An arginine projected from a strand of the target, in the middle of the site studied here. The target was a bacterial methyltransferase type 11 domain-containing protein, possibly just one domain of it, and the binder was an 89-residue minibinder. All structures and binding outcomes described here were computed rather than measured.

Target sequence: MKKVLNVGGNSKAIPLPPQYSEFEHLLLDIDPKGSPDIVCDARNLTTLESGQFDAVYCSHNLEHYYRHDVQRVLAGFLHVLKDGGFAHIRVPDIQELMRITIDRGLDIDDVLYQSPAGPIMVLDVLYGYSVEIERSKKDFFAHKTGFTHKSLMCIWCDIQKVSV

Starting binder: GKYKYLNIVMESLELDYDVYVFVETDDNPLLSASSNMSIEDGKYKVSLENVDEIKEVIAYLEDKEGKYKEVEVEFYKKDGIYYITVDLN

Modelled complex:
Amino acid sequence: MKKVLNVGGNSKAIPLPPQYSEFEHLLLDIDPKGSPDIVCDARNLTTLESGQFDAVYCSHNLEHYYRHDVQRVLAGFLHVLKDGGFAHIRVPDIQELMRITIDRGLDIDDVLYQSPAGPIMVLDVLYGYSVEIERSKKDFFAHKTGFTHKSLMCIWCDIQKVSV
Amino acid sequence: GKYKYLNIVMESLELDYDVYVFVETDDNPLLSASSNMSIEDGKYKVSLENVDEIKEVIAYLEDKEGKYKEVEVEFYKKDGIYYITVDLN
């Protein structure tokens, strides 16, 4: 049975993409409240045994690290992955956001769209959901960096330092 | 193989669904995408560099309720780069 490490997924009650339906799902999170299988800071993944997982899934988590810590997290993904394994990373599209903001003439505090939780401003996508940051008093909901497809791929390739 | 791959999903503000592109090569059924993801004229475009020979590409849409739908995808190679196009219609 293939294994997927869900990094920062908060809870096993949140379903993984359908492609993982036959995978053994291990949840890794720093917050023990979600009852993760592994309580660990994603910056310290190199403390785990190497080559354990066929896949690493990381959704809405990587943008919460500073740029200098992203390299450390991704190196950890490379460490825990089997040869021929893959990381599957989901992040906001900052390039699309910049284009939309300019094309529509939006200011940073203009409403971009409505969510079930309420209006989402341009700043909420850039810096993290302001309502949740204020409500929770937790700065880990803040976005500390942003990505484009190219920028994230470049970091991954630089850390691996091999051609595919 | 020896290499470890990256599959990036850039979360779109303009789509009501997520687009997944899965690439099969000799060693790994999933591969990372390289730069220049875009949505133009109802098509989701991905380019891949430095990958093993692609045997098959499969694409899915996942809506907000977690339901998925396989969609048409085609690919070609030019100058060492694979160009993958997903039809979102």

That arginine was Arg90. The binder's first strand ran alongside it, joined to the target's backbone by hydrogen bonds from Gly85 to Asp93. Each round altered the best design so far, called the template, and was judged against it.

## Round 1: Tyr3Ser/Tyr20His

Relative to the starting design, Tyr3Ser/Tyr20His strengthened the predicted association with the target. Ser3, in a binder loop, kept the backbone hydrogen bond to target Gly84 but gave up the tyrosine's contact with Val162. On the second strand, His20 only grazed target Pro17 and His88, where tyrosine had rested.

Elsewhere, binder Phe22 reached His88, Tyr60 reached Pro18, and Glu62 formed a salt bridge with Arg90, while Lys4 left Asp83. Smaller side chains may have let the binder settle differently, though neither change was tested alone. The variant became the template.

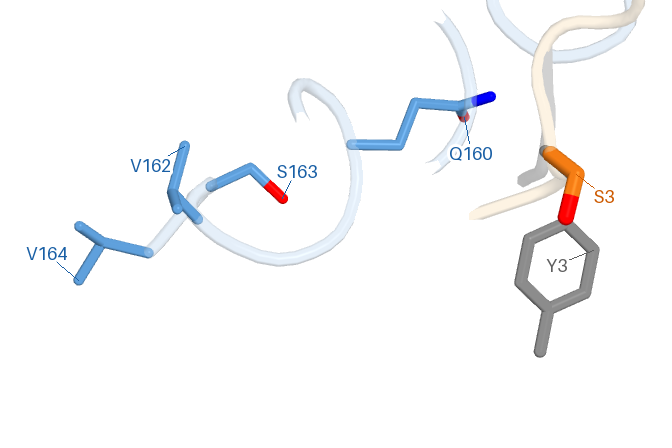
Tyr3Ser is shown near target Gln160 and Val162, with the old side chain gray, the new one orange and target residues blue. Dashes in these pictures mark polar contacts in a single prediction; the text counts only contacts that most of the models share.

## Round 2: Val9Phe/Glu65Phe

Introducing Val9Phe/Glu65Phe was predicted to weaken binding sharply, and no reliable bound arrangement emerged. Binder Val9 had lain against target Arg90, its backbone bonded to Ile89 and Val91, whereas Glu65, in a loop, had no lasting target contact. Valine suits strands, and a bulky ring there might have disrupted the pairing, although Phe65 could also have contributed. Both changes were dropped.

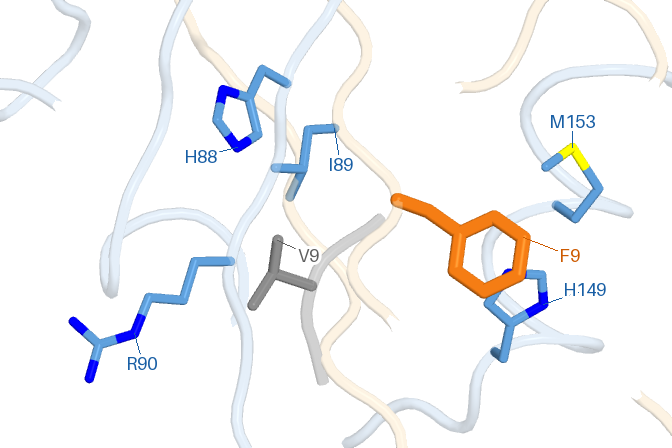
Val9Phe is overlaid on the earlier design's pose, beside target His88, Ile89 and Arg90.

## Round 3: Leu6Tyr

The Leu6Tyr variant bound more weakly than the template in the prediction, and its placement was uncertain. Leu6, on the binder's first strand, had nestled among target Ala87, Ile89, Met153 and Trp156. Tyrosine was probably too large and rigid for this hydrophobic pocket, and its hydroxyl would have been costly to bury. Leucine stayed.

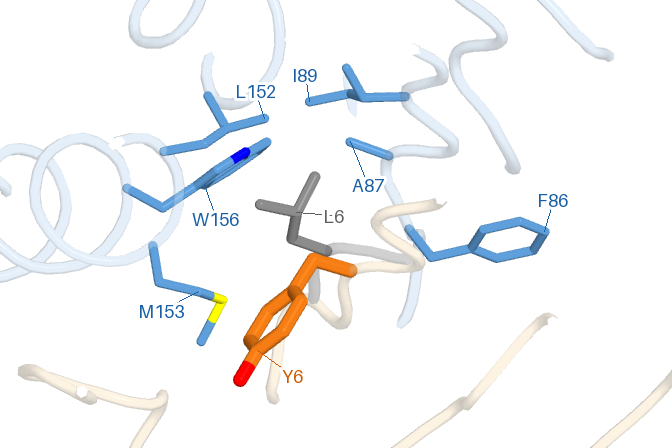
Leu6Tyr is shown among target Ala87, Ile89, Met153 and Trp156.

## Round 4: Leu13Phe/Leu30Phe

The computed outcome of Leu13Phe/Leu30Phe was a gain in binding. In the loop after the binder's first strand, Leu13 had touched target Glu96, Leu97, Ile100, Leu112 and Tyr113. Phe13 kept Leu97, Leu112, Tyr113 and the backbone hydrogen bond to Glu96, and exchanged the other contacts for Pro92, Asp93 and Val125.

Phe30, in another loop, lost the leucine's contact with target Phe86, and binder Glu11 lost its salt bridge to Arg90. Better filling of a largely hydrophobic pocket by Phe13 was a plausible explanation, but the pair was not separated. Both changes were carried forward.

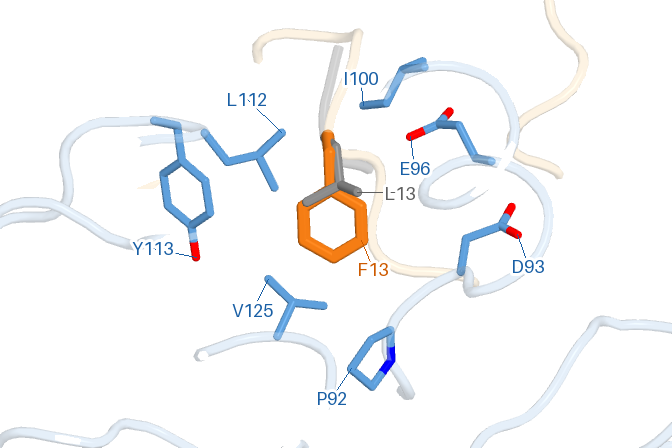
Leu13Phe is shown with target Pro92, Leu112, Tyr113 and Val125.

## Round 5: Met10Pro

The Met10Pro variant was expected to show much weaker binding than the template. Met10, on the binder's first strand, had spanned target Val91, Asp93, Thr148 and His149, but proline merely brushed the first two. Binder Glu11 also lost its backbone bond to Asp93, and Ser12 its hydrogen bond to Glu96.

Phe13 shifted from Asp93 toward Ile100, and binder Lys64 met Tyr113. Proline is short and constrains the backbone, so it likely both removed packing and distorted the strand. It was not kept.

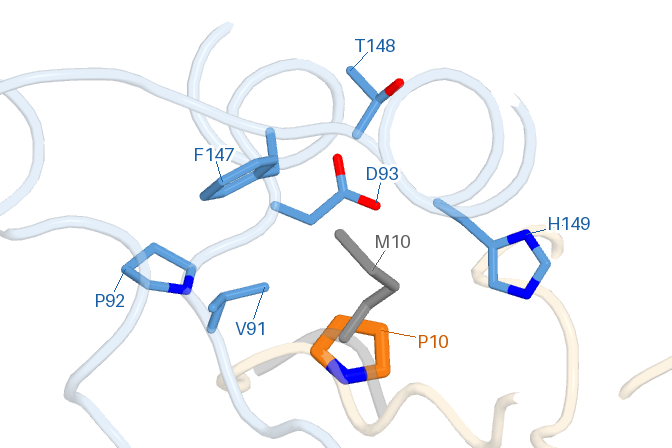
Met10Pro is shown near target Val91, Asp93, Thr148 and His149.

## Round 6: Met10Ala/Phe13Leu

The calculations gave reason to expect that Met10Ala/Phe13Leu made binding far weaker, leaving no dependable model of the complex. Alanine would lack methionine's reach toward target Thr148 and His149, and leucine would give up the ring that had met Pro92 and Val125. Since earlier designs had docked with Leu13, and proline had also fared badly at position 10, suspicion fell mainly on losing Met10. The template stood.

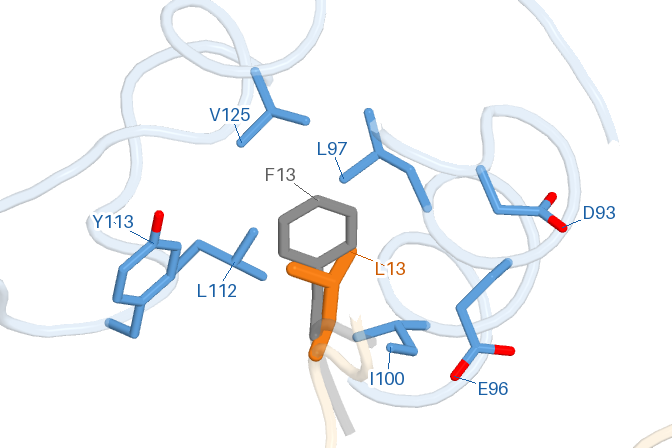
Phe13Leu is shown with target Leu97, Leu112, Tyr113 and Val125.

## Round 7: Glu62Gln

Relative to the template, Glu62Gln strengthened the modelled association. On the binder's fifth strand, a salt bridge to target Arg90 became a neutral hydrogen bond. Binder Asp18 also lay near that arginine, so an amide may have kept a polar link without crowding negative charges together. Whatever the cause, this isolated change showed that a salt bridge need not beat a hydrogen bond. Gln62 joined the template.

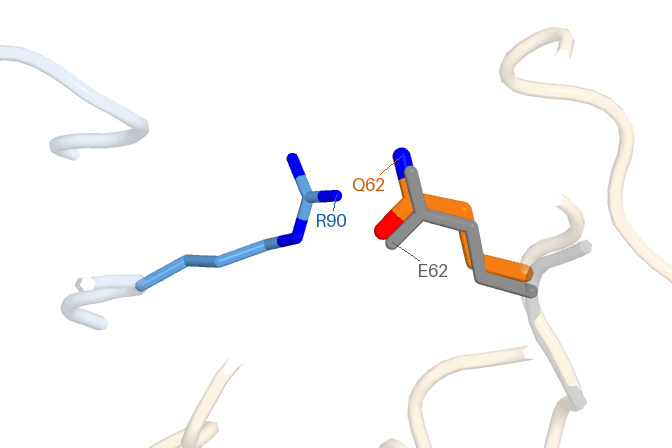
Glu62Gln is shown beside target Arg90.

## Round 8: Val73Ala

With Val73Ala introduced, predicted binding stayed about the same. Neither valine nor alanine at this position on the binder's seventh strand made a lasting target contact, consistent with the neutral result. The template kept valine.

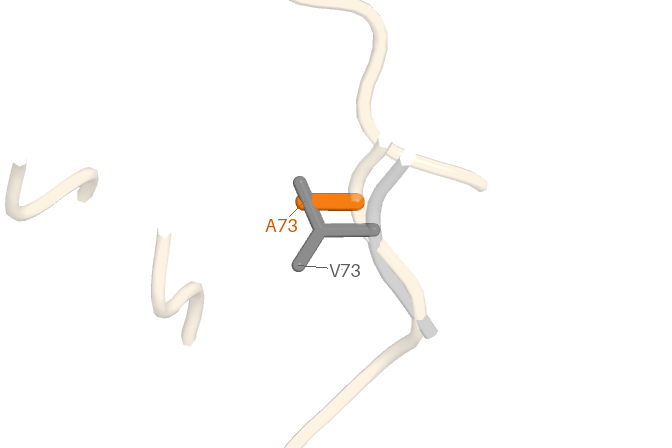
Val73Ala is shown with no target residue close enough to draw.

## Round 9: Leu6Phe/Glu14Met

Set against the template, Leu6Phe/Glu14Met was predicted to bind far more weakly, and could not be placed with confidence. Phenylalanine again put a ring where Leu6 had fitted beside target Met153 and Trp156. Since it has no hydroxyl, size or shape was a plausible problem shared with tyrosine.

However, the loop change also removed binder Glu14's salt bridge to target Arg99, while relieving its closeness to the like-charged Glu96. The loss could not be assigned to either change, and neither was retained.

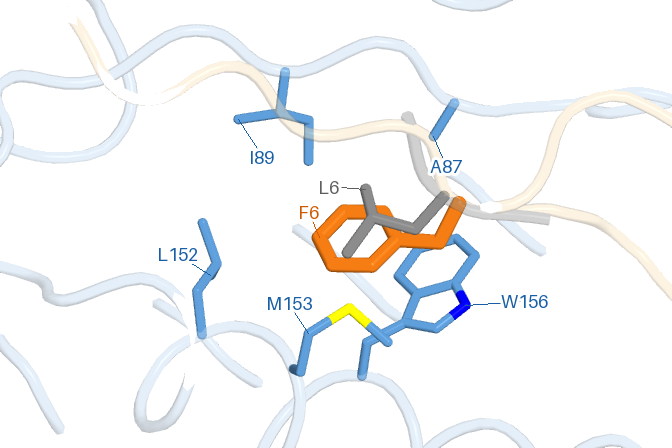
Leu6Phe is shown among target Ala87, Ile89, Met153 and Trp156.

## Round 10: Ser35Ala

The predicted outcome of Ser35Ala was no real change in binding. Ser35, in a binder loop, had only skimmed target His149, while Ala35 made a hydrogen bond to it through the backbone. The serine hydroxyl appeared dispensable, and the new bond brought no evident benefit. The template was unchanged.

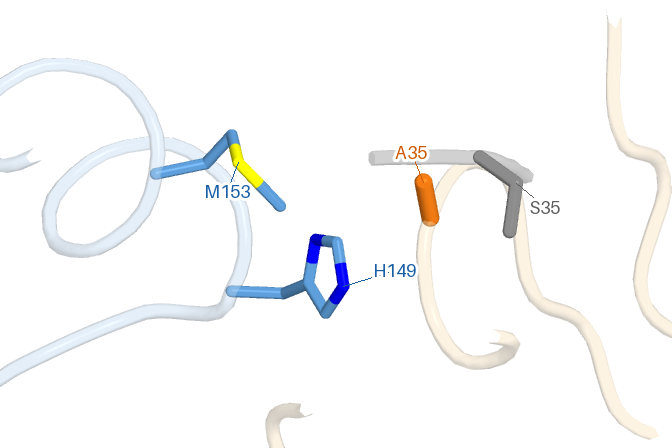
Ser35Ala is shown near target His149 and Met153.

## Round 11: Ser32Ala/Val71Ala

The Ser32Ala/Val71Ala variant was expected to bind more strongly than the template. Both positions lay in binder loops, and neither touched the target consistently before or after. Binder Tyr60 gained a contact with target Gln19, perhaps through a small shift in the fold, but the contacts did not really explain the gain. The pair was carried forward.

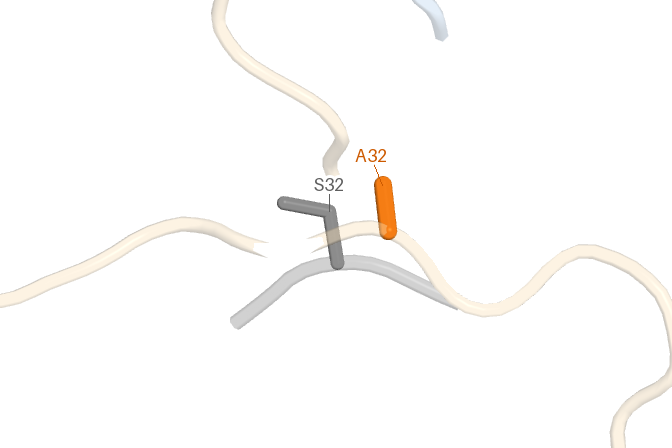
Ser32Ala is shown with no target residue within drawing range.

## Round 12: His20Tyr/Met37Gln

There was reason to expect, from the modelling, that His20Tyr/Met37Gln made binding much weaker. Binder His20 had by now formed a hydrogen bond to target His88. Tyrosine replaced it with one to Arg90 and lay against Pro17, His88 and Arg90. In a binder loop, Gln37 abandoned methionine's contact with target His149 and scarcely reached Asp93.

Binder Ser34 also lost its backbone hydrogen bond to His149, and Tyr60 left Gln19. The loosened hold on His149 may have outweighed the tyrosine's new contacts, though Tyr20 itself might have been unfavorable. Both changes were discarded.

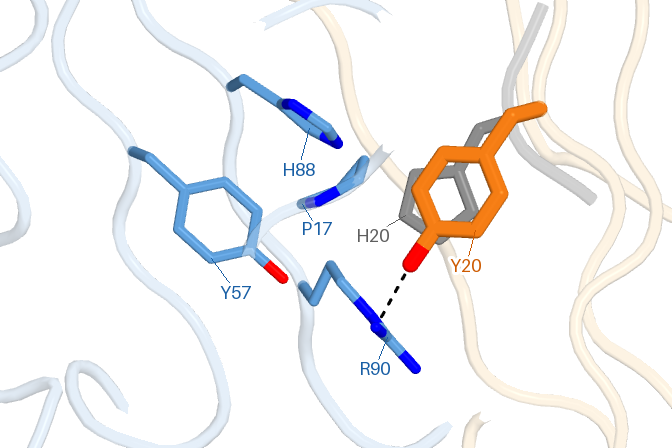
His20Tyr is shown with target Pro17, His88 and Arg90.

## Round 13: Gln62Arg/Tyr68Asn

Compared with the template, Gln62Arg/Tyr68Asn greatly weakened the predicted association. Arg62 left target Arg90, hydrogen bonding instead to the backbone of Pro15 and Leu16. On the binder's sixth strand, Tyr68 had covered the target from Pro15 through Pro18, whereas asparagine reached only Pro18.

Binder Asp18 gained contact with Arg90, but Lys64 brought a like charge near it, and Glu14 and His20 lost contacts with Glu96 and His88, respectively. Aromatic rings stack well on prolines, so both the missing ring and the added positive charge could have hurt. The template was kept.

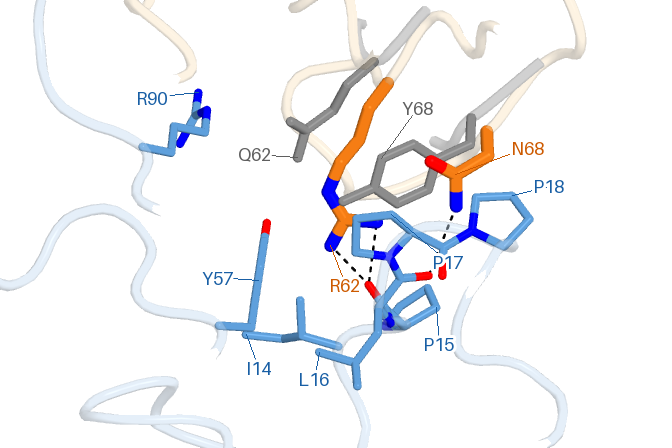
Gln62Arg/Tyr68Asn is shown with target Pro15 through Pro18 and Arg90.

## Round 14: Ser3Glu

With Ser3Glu in the binder, computed binding remained about level. Glutamate made the same backbone hydrogen bond to target Gly84 as serine and, earlier, tyrosine. Such a bond asks little of the side chain, which probably explained the tolerance. Serine was retained.

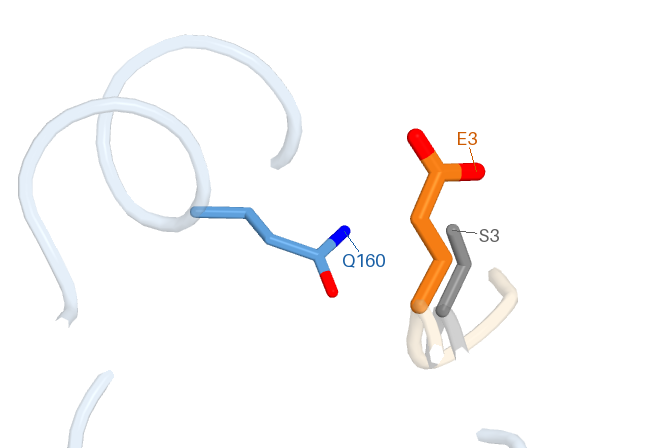
Ser3Glu is shown near target Gln160.

## Round 15: Ser3Glu/Ser35Ala

In the prediction, the Ser3Glu/Ser35Ala variant and the template bound about equally. Binder Glu3 preserved the backbone bond to target Gly84, and Ala35, like serine, made only glancing contact with His149. Changes that had been neutral separately were also neutral together, and neither was adopted.

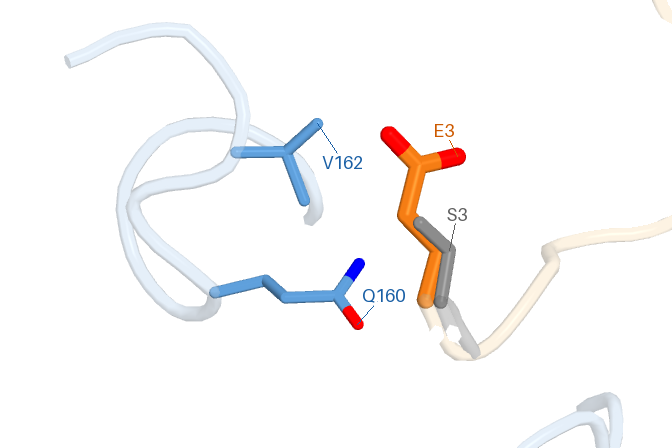
Ser3Glu is shown near target Gln160 and Val162.

## Round 16: Lys64Met/Tyr68Val

The computed outcome of Lys64Met/Tyr68Val was a large loss of binding, with no trustworthy docked structure. Lys64, in a binder loop, had hardly reached target Pro116, whereas Tyr68 had lain across Pro15, Leu16, Pro17 and Pro18. Both polar asparagine and nonpolar valine had now accompanied large losses at position 68. That suggested a need for the broad ring, although each came with a second change. The template stood.

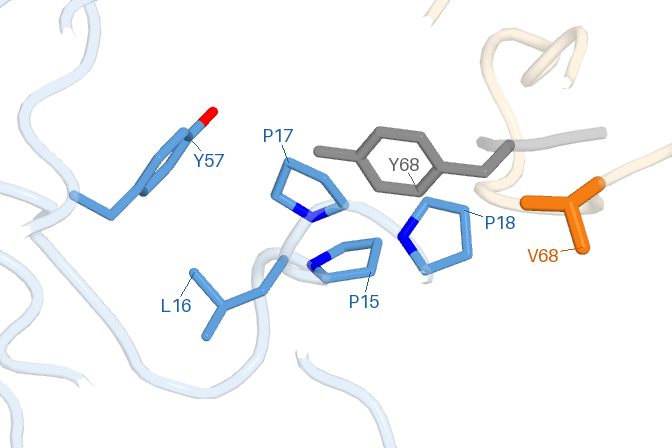
Tyr68Val is shown beside target Pro15 through Pro18.

## The final design

The best design overall came from round 11 and carried Tyr3Ser/Leu13Phe/Tyr20His/Leu30Phe/Ser32Ala/Glu62Gln/Val71Ala. It was predicted to bind far better than the starting binder, with a confidently modelled interface. In that model, binder Phe30 did reach the target, resting against Lys2, Phe23 and Phe86.

Final binder: GKSKYLNIVMESFELDYDVHVFVETDDNPFLAASSNMSIEDGKYKVSLENVDEIKEVIAYLQDKEGKYKEAEVEFYKKDGIYYITVDLN

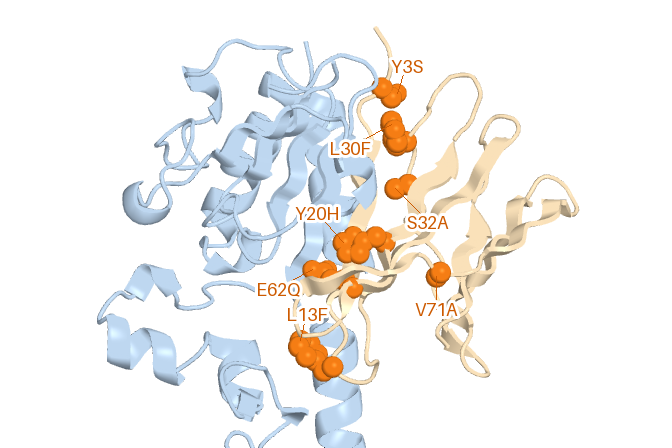
The final complex is shown with the target pale blue, the binder pale orange and side chains that differ from the start as orange spheres.

## What the predictions favored

The predictions favored an intact binder strand paired with the target from Gly85 to Asp93. Along it, they preferred leucine at position 6 for the pocket by target Trp156 and a long methionine at 10 reaching Thr148 and His149. With less certainty, they supported a compact valine at 9.

Around that strand, the best design placed aromatic rings at binder position 13, against target Leu97, Leu112 and Tyr113, and at 68, over the proline-rich stretch. Target Arg90 was best served by a neutral amide at binder position 62, alongside the salt bridge from Asp18. Binder His20, Met37 and Glu14 met target His88, His149 and Arg99, respectively, though their individual worth was not isolated. Positions 3, 35 and 73 tolerated the single changes tried.

The predictions argued against rings at binder position 6 and proline at 10. More tentatively, because the evidence came from paired changes, they also disfavored a ring at 9, alanine at 10, a positive charge at 62 and small side chains at 68.